Mutations in a nanobody designed against quinol monooxygenase YgiN

Target, quinol monooxygenase YgiN from Nocardioidaceae (possibly a single domain): MINVTAAITVKPGQGPALEAAFAAARPDTLQEPGCLRYDLQRVRRSDDRYLVLETWASPAALKEHGSTERFADFGKALSEIVAGAPDVTVYEPVGEQVALG

Starting nanobody, numbered sequentially along the chain: QVQLVETGGGLVQAGGSLRLSCATSGFTLGFFNMGWYRQAPGKERELVASISYAGLIDYADSVKGRFTISRDNAKNTISLEMNSLKPDDTAVYYCNIVVPSKRYKENWGQGTQVTVSS

Backbone model:
Amino acid sequence: MINVTAAITVKPGQGPALEAAFAAARPDTLQEPGCLRYDLQRVRRSDDRYLVLETWASPAALKEHGSTERFADFGKALSEIVAGAPDVTVYEPVGEQVALG
Amino acid sequence: QVQLVETGGGLVQAGGSLRLSCATSGFTLGFFNMGWYRQAPGKERELVASISYAGLIDYADSVKGRFTISRDNAKNTISLEMNSLKPDDTAVYYCNIVVPSKRYKENWGQGTQVTVSS
Repeated sequence: MINVTAAITVKPGQGPALEAAFAAARPDTLQEPGCLRYDLQRVRRSDDRYLVLETWASPAALKEHGSTERFADFGKALSEIVAGAPDVTVYEPVGEQVALG
Repeated sequence: QVQLVETGGGLVQAGGSLRLSCATSGFTLGFFNMGWYRQAPGKERELVASISYAGLIDYADSVKGRFTISRDNAKNTISLEMNSLKPDDTAVYYCNIVVPSKRYKENWGQGTQVTVSS
């Protein structure tokens, strides 16, 4: 099990566009093999800073996710609205973890 | 408009090294899986190294241990460091997005020639 965070800053006024693009991509992404979490967060008291929280069953599942046409379409849509490159980090668990469902 | 510009090729002796660079524009690099492909005369273009948007790296067996792919999303650049070069590495090298749909791979650059003499 691996976690991923993607920190995204959007151009002024583009928060709703990011939220809409994510909402459109989320249902089918959750159906991808090995997707365990795919959630959008907005930084508290911010109108332009977001974090995507992802959990994947394996590195292979994450690799397959990045290779989908849906993900490429999402990336193209976001290219017009982000202020810069996303900051993506991949994590390995350390020690005991809370059981998720 | 998507553009991919490959540089850094040249003529080197076997055992030598080269560093290829790919300048990208027209998209936000950090959202895409990227790869280096090569095409020798009379052969199909083959993927030799890939780096995912999340930093996961894969190599073709023929280059594993000798080639290193990297990305710099802030500079819109993908690089390929090639060491211990062999004559069989002679090809035109291209960078592109790694995705099944050709829709995102219609904009191949001119490539950069790598020639390895024995």

All structures and binding effects described here come from computational prediction, not from measurement.

Step 1. The D58Q variant showed poorer predicted binding than the starting design. Asp58, in the binder's CDR2, had formed a salt bridge with target Lys63. Glutamine still touched and hydrogen-bonded to that lysine, but its neutral amide could not supply the charge attraction, which probably explained the loss. Asp58 was retained.

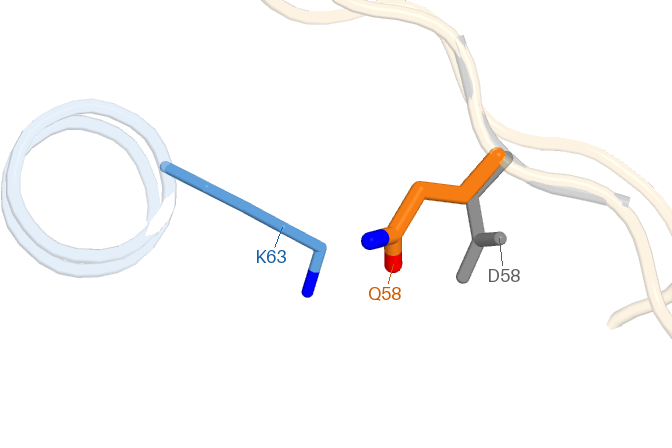
D58Q beside target Lys63, with the old side chain in gray, the new one in orange and target residues in blue. Each close-up shows one of several predicted models, with close polar atoms joined by dashes; the text counts only contacts that most of the models share.

Step 2. Introducing G30V, Y53S, A54G and Y104W sharply lowered the binder's predicted affinity, and the complex could not be modelled reliably. Binder Tyr53 had hydrogen-bonded to target Glu54 and rested among Leu62, His65, Gly66, Phe71 and Val88, a space that serine would leave largely empty. Binder Ala54 had touched target Leu62, and binder Tyr104 had hydrogen-bonded to target Asp73. The four effects could not be separated, and none of the mutations was kept.

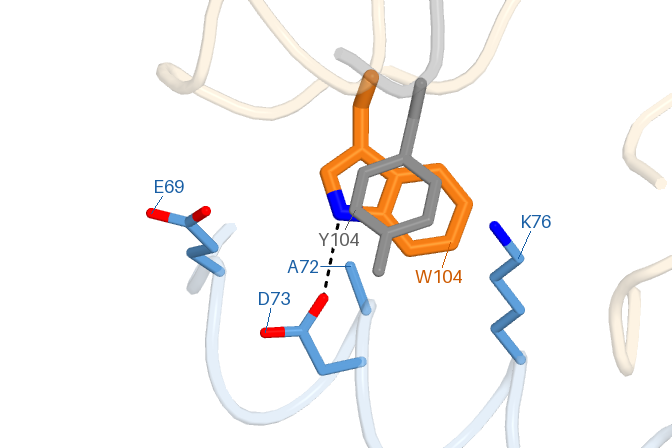
Y104W with target Glu69, Ala72, Asp73 and Lys76.

Step 3. The predicted effect of L56I on binding was essentially null. Isoleucine lay against target Pro59 and Leu62 just as leucine had, suggesting that this hydrophobic patch accepted either branching pattern from CDR2. The starting design remained the current lead.

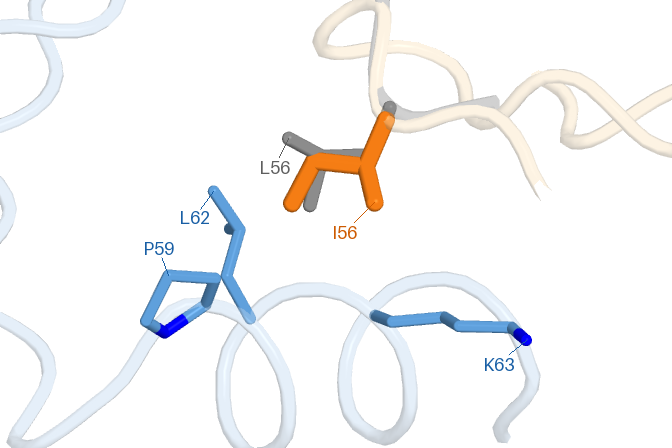
L56I with target Pro59, Leu62 and Lys63.

Step 4. With F27V, predicted binding improved. This CDR1 position was peripheral: phenylalanine had only grazed target Ser79, and valine grazed Lys76 and Ser79. Elsewhere, binder Thr28 and Asn73 gained contact with target Ala85, and binder Tyr104 gained a hydrogen bond to the backbone of target Ala72. Binder Thr28 lost its side-chain hydrogen bond to target Ser79, and binder Leu56 left target Leu62. The benefit may therefore have been indirect, with the smaller residue letting the loop settle differently. This variant became the current lead.

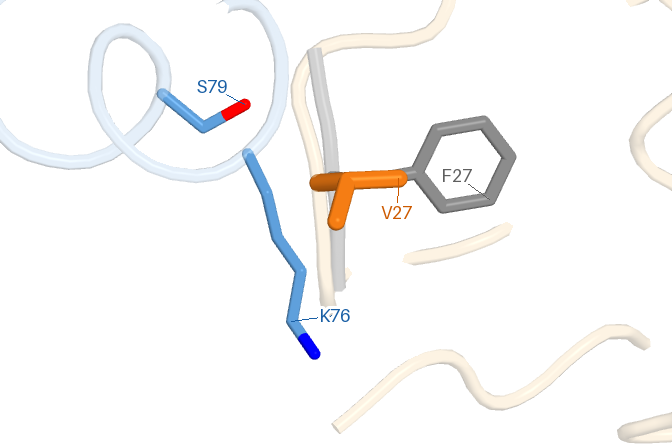
F27V with target Lys76 and Ser79.

Step 5. Carrying F31M, Y53E, D58G and Y104G, the binder was predicted to attach far less firmly, and no dependable binding arrangement emerged. The set removed three aromatic rings, including that of binder Phe31, which had nestled against target Gly75, Leu78, Val82 and Pro86. It also placed a carboxylate at binder position 53, beside target Phe71 and Val88, and removed the salt-bridge partner of target Lys63. Any of these changes could have contributed, and the current lead was unchanged.

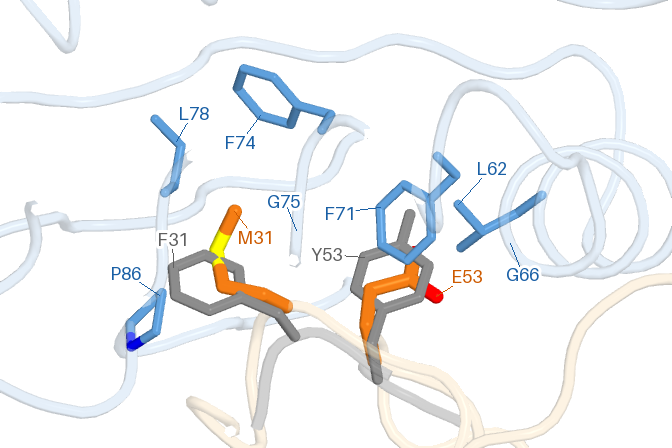
F31M and Y53E with target Leu62, Gly66, Phe71, Phe74, Gly75, Leu78 and Pro86.

Step 6. The variant combining T28S, S50T, V99S and P100L showed better predicted binding. In CDR3, Val99 had only brushed the target, whereas Ser99 hydrogen-bonded to the backbone of target Ser67. Binder Leu100 added a backbone-to-backbone hydrogen bond with the same serine, plausibly because leucine has the amide hydrogen that proline lacks. Binder Ser28 kept the backbone hydrogen bond to target Ser79 but no longer reached Ala85, and binder position 50 made no lasting contact as either residue. Binder Leu56 also regained target Pro59 and Leu62. The new CDR3 bonds offered a likely explanation, although no mutation was tested alone. All four passed into the current lead.

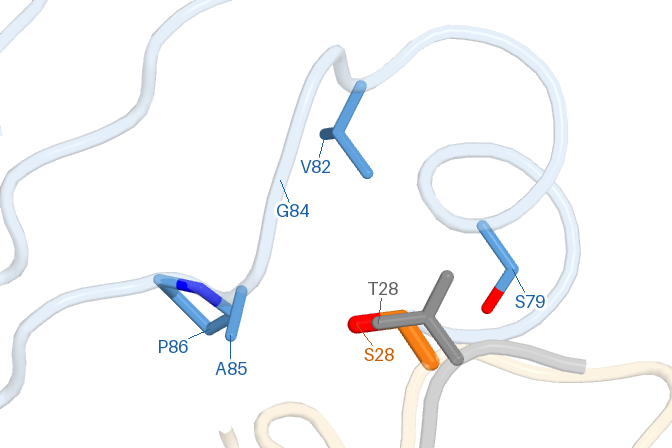
T28S with target Ser79, Val82, Gly84, Ala85 and Pro86.

Step 7. Introducing N33H lowered the binder's predicted affinity. Asn33, in CDR1, had hydrogen-bonded to target Ser67 and to the backbone of Lys63 and Gly66. Histidine merely leaned against Lys63, while binder Ala54 and Tyr104 lost packing with target Leu62 and Asp73, respectively. The compact amide apparently suited these closely spaced partners better than a ring did, and Asn33 was kept.

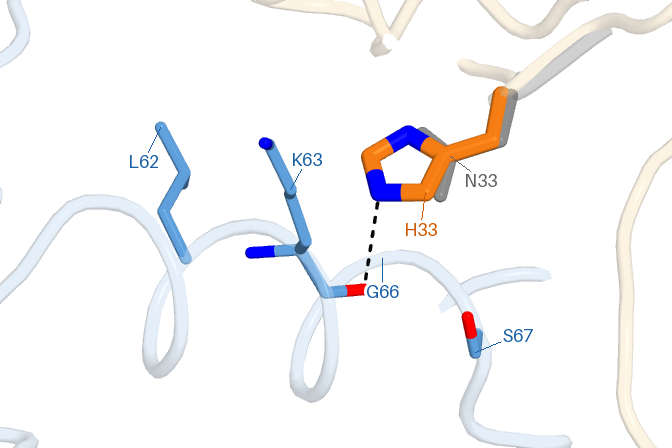
N33H with target Leu62, Lys63, Gly66 and Ser67.

Step 8. The combined effect of S99T, S101K, R103K and Y104R on predicted binding was unfavorable. Binder Thr99 lacked the hydrogen bond to target Ser67, and binder Lys101 scarcely reached target Glu69. Binder Lys103 touched Glu69 but did not reproduce arginine's salt bridges with target Glu69 and Asp73. Binder Arg104 did pair with Asp73, but it gave up tyrosine's packing and brought positive charge close to target Lys76. Extra basic residues thus seemed insufficient in themselves for this acidic patch, and the set was discarded.

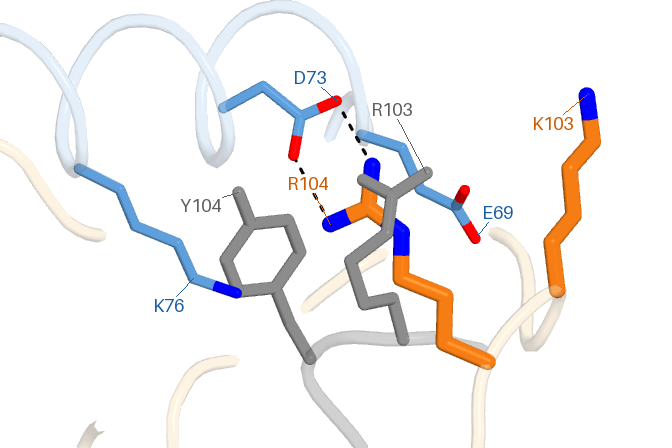
Y104R and R103K with target Glu69, Asp73 and Lys76, the old binder superposed on the new pose.

Step 9. With S99H, predicted binding worsened greatly. Histidine rested against target Ser67 in place of hydrogen-bonding to its backbone, and neighboring binder Leu100 lost both its backbone bond and its packing with that residue. The bulky ring probably displaced this stretch of CDR3, so that one mutation disturbed two positions. Ser99 was retained.

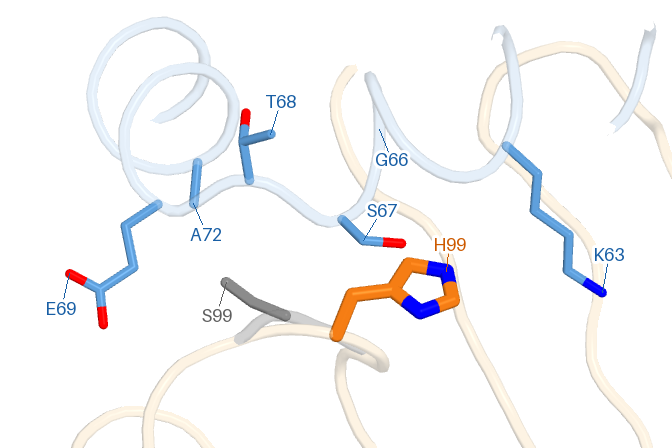
S99H with target Lys63, Gly66, Ser67, Thr68, Glu69 and Ala72.

Step 10. Carrying V27F, S28T, S101V and Y104Q, the binder was expected to attach much less firmly. Its Thr28 touched and hydrogen-bonded to target Ser79, but Phe27, Val101 and Gln104 found no stable partners. CDR3 thereby lost serine's contact with target Glu69 and tyrosine's contacts with Ala72, Asp73 and Lys76. The bonds from binder Ser99 and Leu100 to target Ser67 also disappeared, suggesting a general loosening of the loop. The current lead stood.

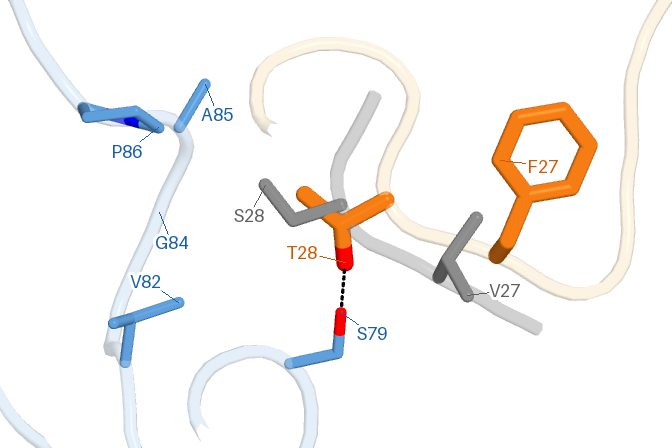
S28T and V27F with target Ser79, Val82, Gly84, Ala85 and Pro86.

Step 11. The F31W, L100Y, R103Y and Y104M variant showed much poorer predicted binding. Binder Trp31 kept phenylalanine's contacts, reached target Ile8 and hydrogen-bonded to the backbone of Gly84. Binder Tyr100 preserved the backbone bond to target Ser67 and added a hydrogen bond to Glu64. However, binder Tyr103 offered only packing and a hydrogen bond to target Asp73 in place of arginine's salt bridges, and binder Met104 had no consistent contact. Those losses may have outweighed the gains, and nothing was carried forward.

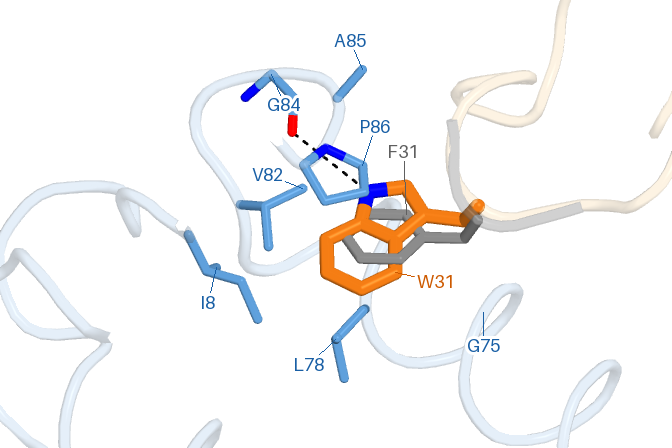
F31W with target Ile8, Gly75, Leu78, Val82, Gly84, Ala85 and Pro86.

Step 12. Introducing F31N, A54S, S99D and Y104R greatly reduced predicted affinity and left the binder's placement uncertain. Polar side chains replaced binder Phe31 and Ala54, which had faced hydrophobic target residues such as Leu78 and Leu62. Aspartate also replaced the binder hydroxyl that had bonded to the backbone of target Ser67, and the Tyr104 ring was lost. The individual costs were unresolved, and the set was dropped.

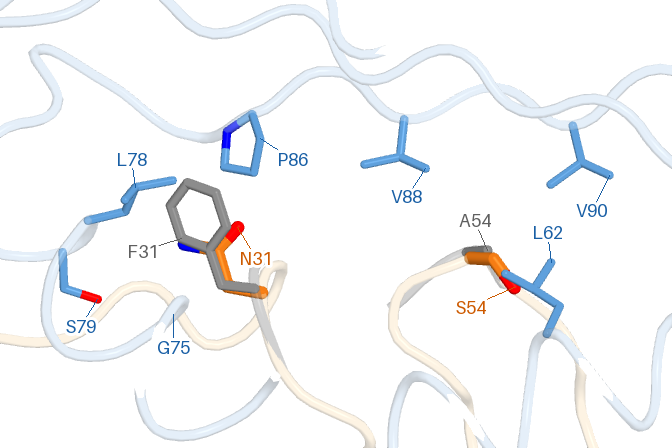
F31N and A54S with target Leu62, Gly75, Leu78, Ser79, Pro86, Val88 and Val90, the variant superposed on the earlier design's pose.

Step 13. The predicted effect of S28T, Y53H, L56P and R103K was unfavorable. Binder His53 retained only target Phe71 from tyrosine's broad set of partners and no longer bonded to Glu54. Binder Pro56 withdrew from target Pro59 and Leu62, and binder Asn33 lost its bond to target Ser67. By contrast, binder Thr28 extended its packing, and Lys103, unlike in step 8, maintained the salt bridges with target Glu69 and Asp73. This pointed to CDR2 as the likelier source of the decline. The current lead was kept.

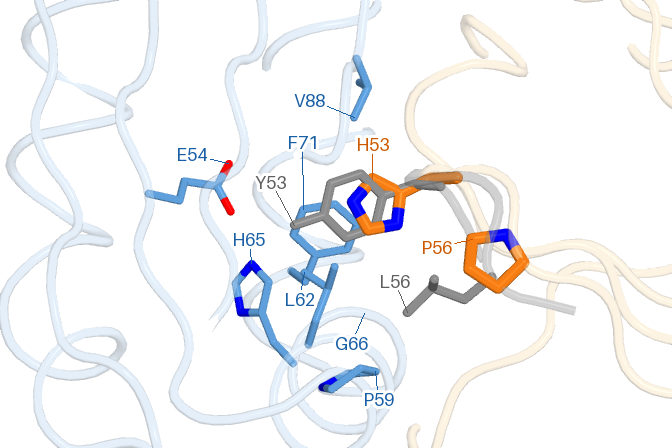
Y53H and L56P with target Glu54, Pro59, Leu62, His65, Gly66, Phe71 and Val88.

Step 14. With G30S, predicted binding worsened markedly. Gly30, in CDR1, had lightly touched target Pro86 and Val88, and serine lightly touched Ala85 and Pro86. Binder Tyr53 also lost contact with target Val88. These small differences did not account for so large an effect, though the loop may have needed glycine's backbone freedom or lack of bulk. Gly30 stayed.

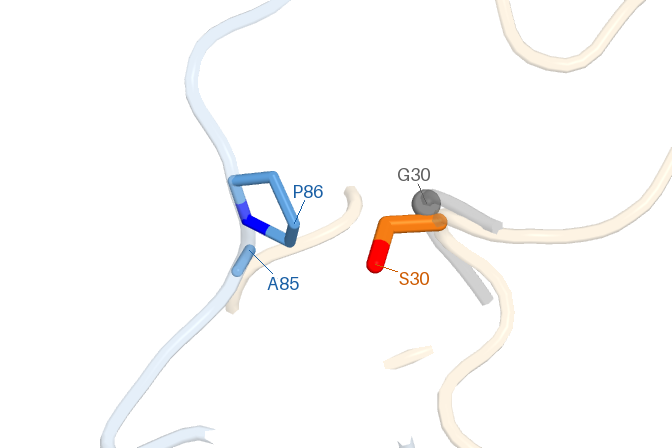
G30S with target Ala85 and Pro86.

Step 15. Carrying V27F, F32Y, D58E and S99D, the binder was predicted to attach far less firmly, and the model gave no trustworthy complex. Tyrosine added a hydroxyl to binder Phe32, which had lain along target Ala72, Gly75 and Lys76. Glutamate preserved the charge facing target Lys63 but lengthened its reach. The set also reversed step 4 and removed the Ser99 hydroxyl. No single cause could be assigned, and all four mutations were set aside.

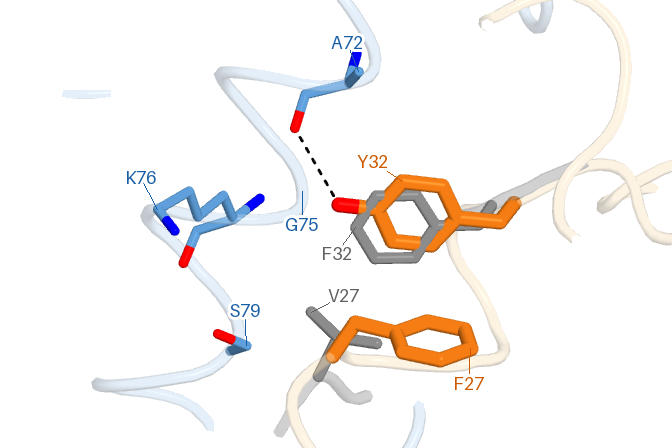
F32Y and V27F with target Ala72, Gly75, Lys76 and Ser79.

Step 16. The S28T, F32Y, S99D and Y104N variant showed far poorer predicted binding, with no reliable placement on the target. Asparagine removed the binder ring that had covered target Ala72, Asp73 and Lys76. S99D was shared with steps 12 and 15, and a carboxylate could not donate a hydrogen bond to a backbone carbonyl as serine can. That mutation was never isolated, however, so its role remained uncertain. The current lead was unchanged.

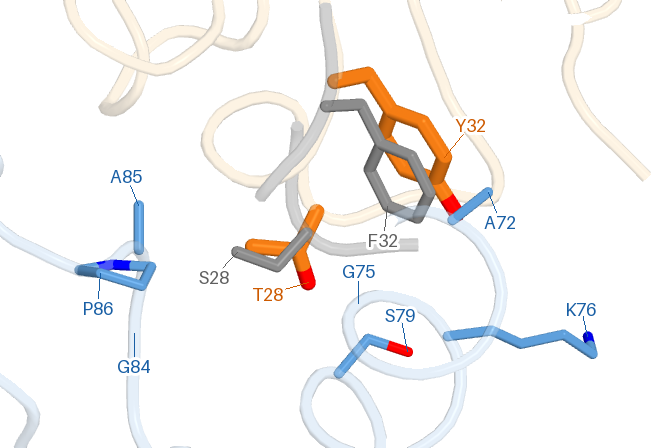
S28T and F32Y with target Ala72, Gly75, Lys76, Ser79, Gly84, Ala85 and Pro86.

Step 17. Introducing V27F, S28T, S99V and L100P strongly lowered predicted affinity. These reversions restored the starting sequence except for Thr50. Binder Thr28 and Ser101 regained side-chain hydrogen bonds to target Ser79 and Glu69, respectively, but Val99 and Pro100 made no hydrogen bonds to target Ser67. The result suggested that S50T alone could not explain the earlier gains, and the reversions were not adopted.

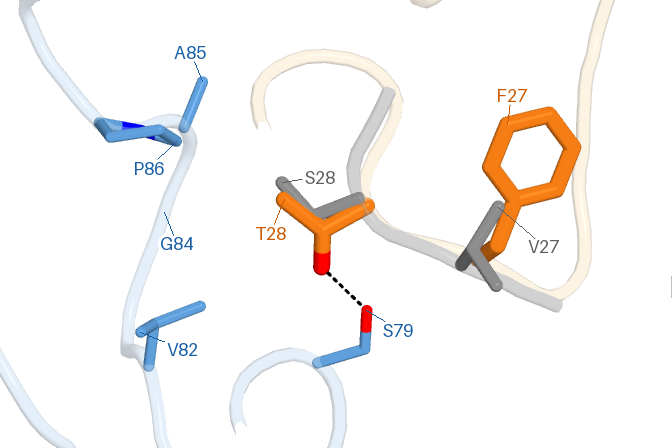
S28T and V27F with target Ser79, Val82, Gly84, Ala85 and Pro86.

Step 18. The predicted effect of G30D on binding was strongly unfavorable. Aspartate pressed against target Ala85 and Pro86, a nonpolar surface with no compensating charge. Binder Phe31 gained contact with target Ser79, but binder Ser28 lost its hold on that residue and binder Phe32 left target Gly75. Together with step 14, this suggested that a side chain at position 30 disturbed the seating of CDR1. Glycine was retained.

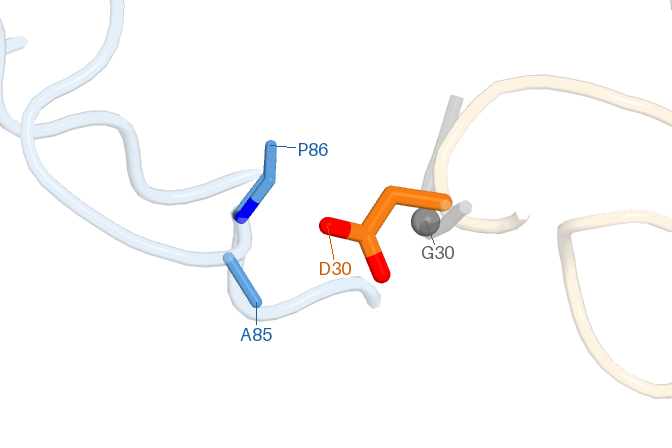
G30D with target Ala85 and Pro86.

Step 19. With S28D, G30R, Y53L and R103Q, predicted binding worsened greatly, and the binder shifted on the target. Its Asp28 lost target Ser79, Arg30 lay against target Ala85, and Leu53 kept only target Phe71. Neutral Gln103 could not sustain the salt bridges to target Glu69 and Asp73. Binder Phe31 and Asn33 found new neighbors, but Asn33 lost its bond to target Ser67. All three loops were affected, so the loss could not be traced to one mutation, and none was kept.

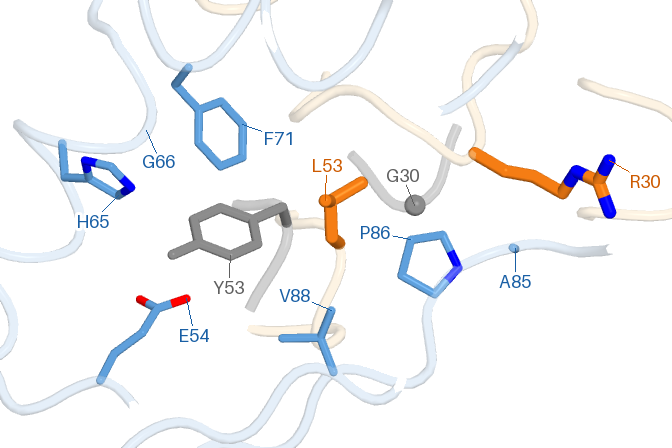
Y53L and G30R with target Glu54, His65, Gly66, Phe71, Ala85, Pro86 and Val88.

The best design overall was that of step 6, carrying F27V, T28S, S50T, V99S and P100L. Its predicted binding was far better than that of the starting nanobody, although its interface was modelled with only moderate confidence.

Final sequence: QVQLVETGGGLVQAGGSLRLSCATSGVSLGFFNMGWYRQAPGKERELVATISYAGLIDYADSVKGRFTISRDNAKNTISLEMNSLKPDDTAVYYCNIVSLSKRYKENWGQGTQVTVSS

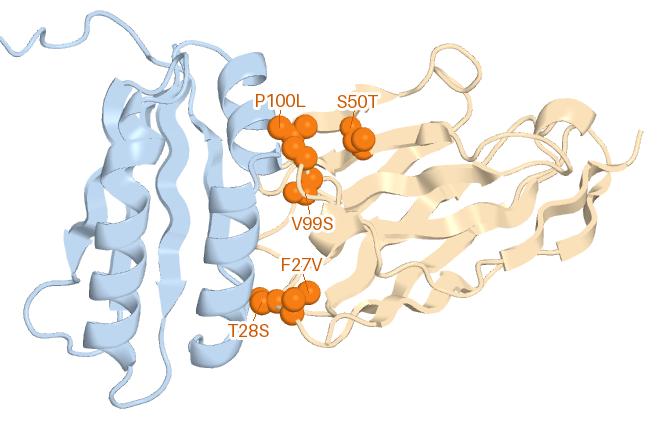
The whole final complex, with the target in pale blue, the binder in pale orange and side chains that differ from the start as orange spheres.

The predictions favored a binder that combined aromatic packing with precisely placed polar groups on this largely helical site. The main packing came from binder Phe31 against target Leu78, Val82 and Pro86, binder Tyr53 between target Leu62 and Phe71 with a hydrogen bond to Glu54, and binder Phe32 and Tyr104 near target Ala72 and Lys76. These rings were only ever replaced alongside other mutations, so their individual importance was inferred. Around target Ser67, the models favored a compact amide at binder position 33, serine at 99 and a backbone able to donate a hydrogen bond at 100. They also favored aspartate at 58 opposite target Lys63, and a basic residue at 103, arginine in the best design, opposite target Glu69 and Asp73. Valine was preferred to phenylalanine at binder position 27, serine at 28 sat well against target Ser79, and either leucine or isoleucine served at 56. The changes to avoid, on these predictions, were adding a side chain at position 30, placing histidine at 33 or 99, and neutralizing the charge at 58.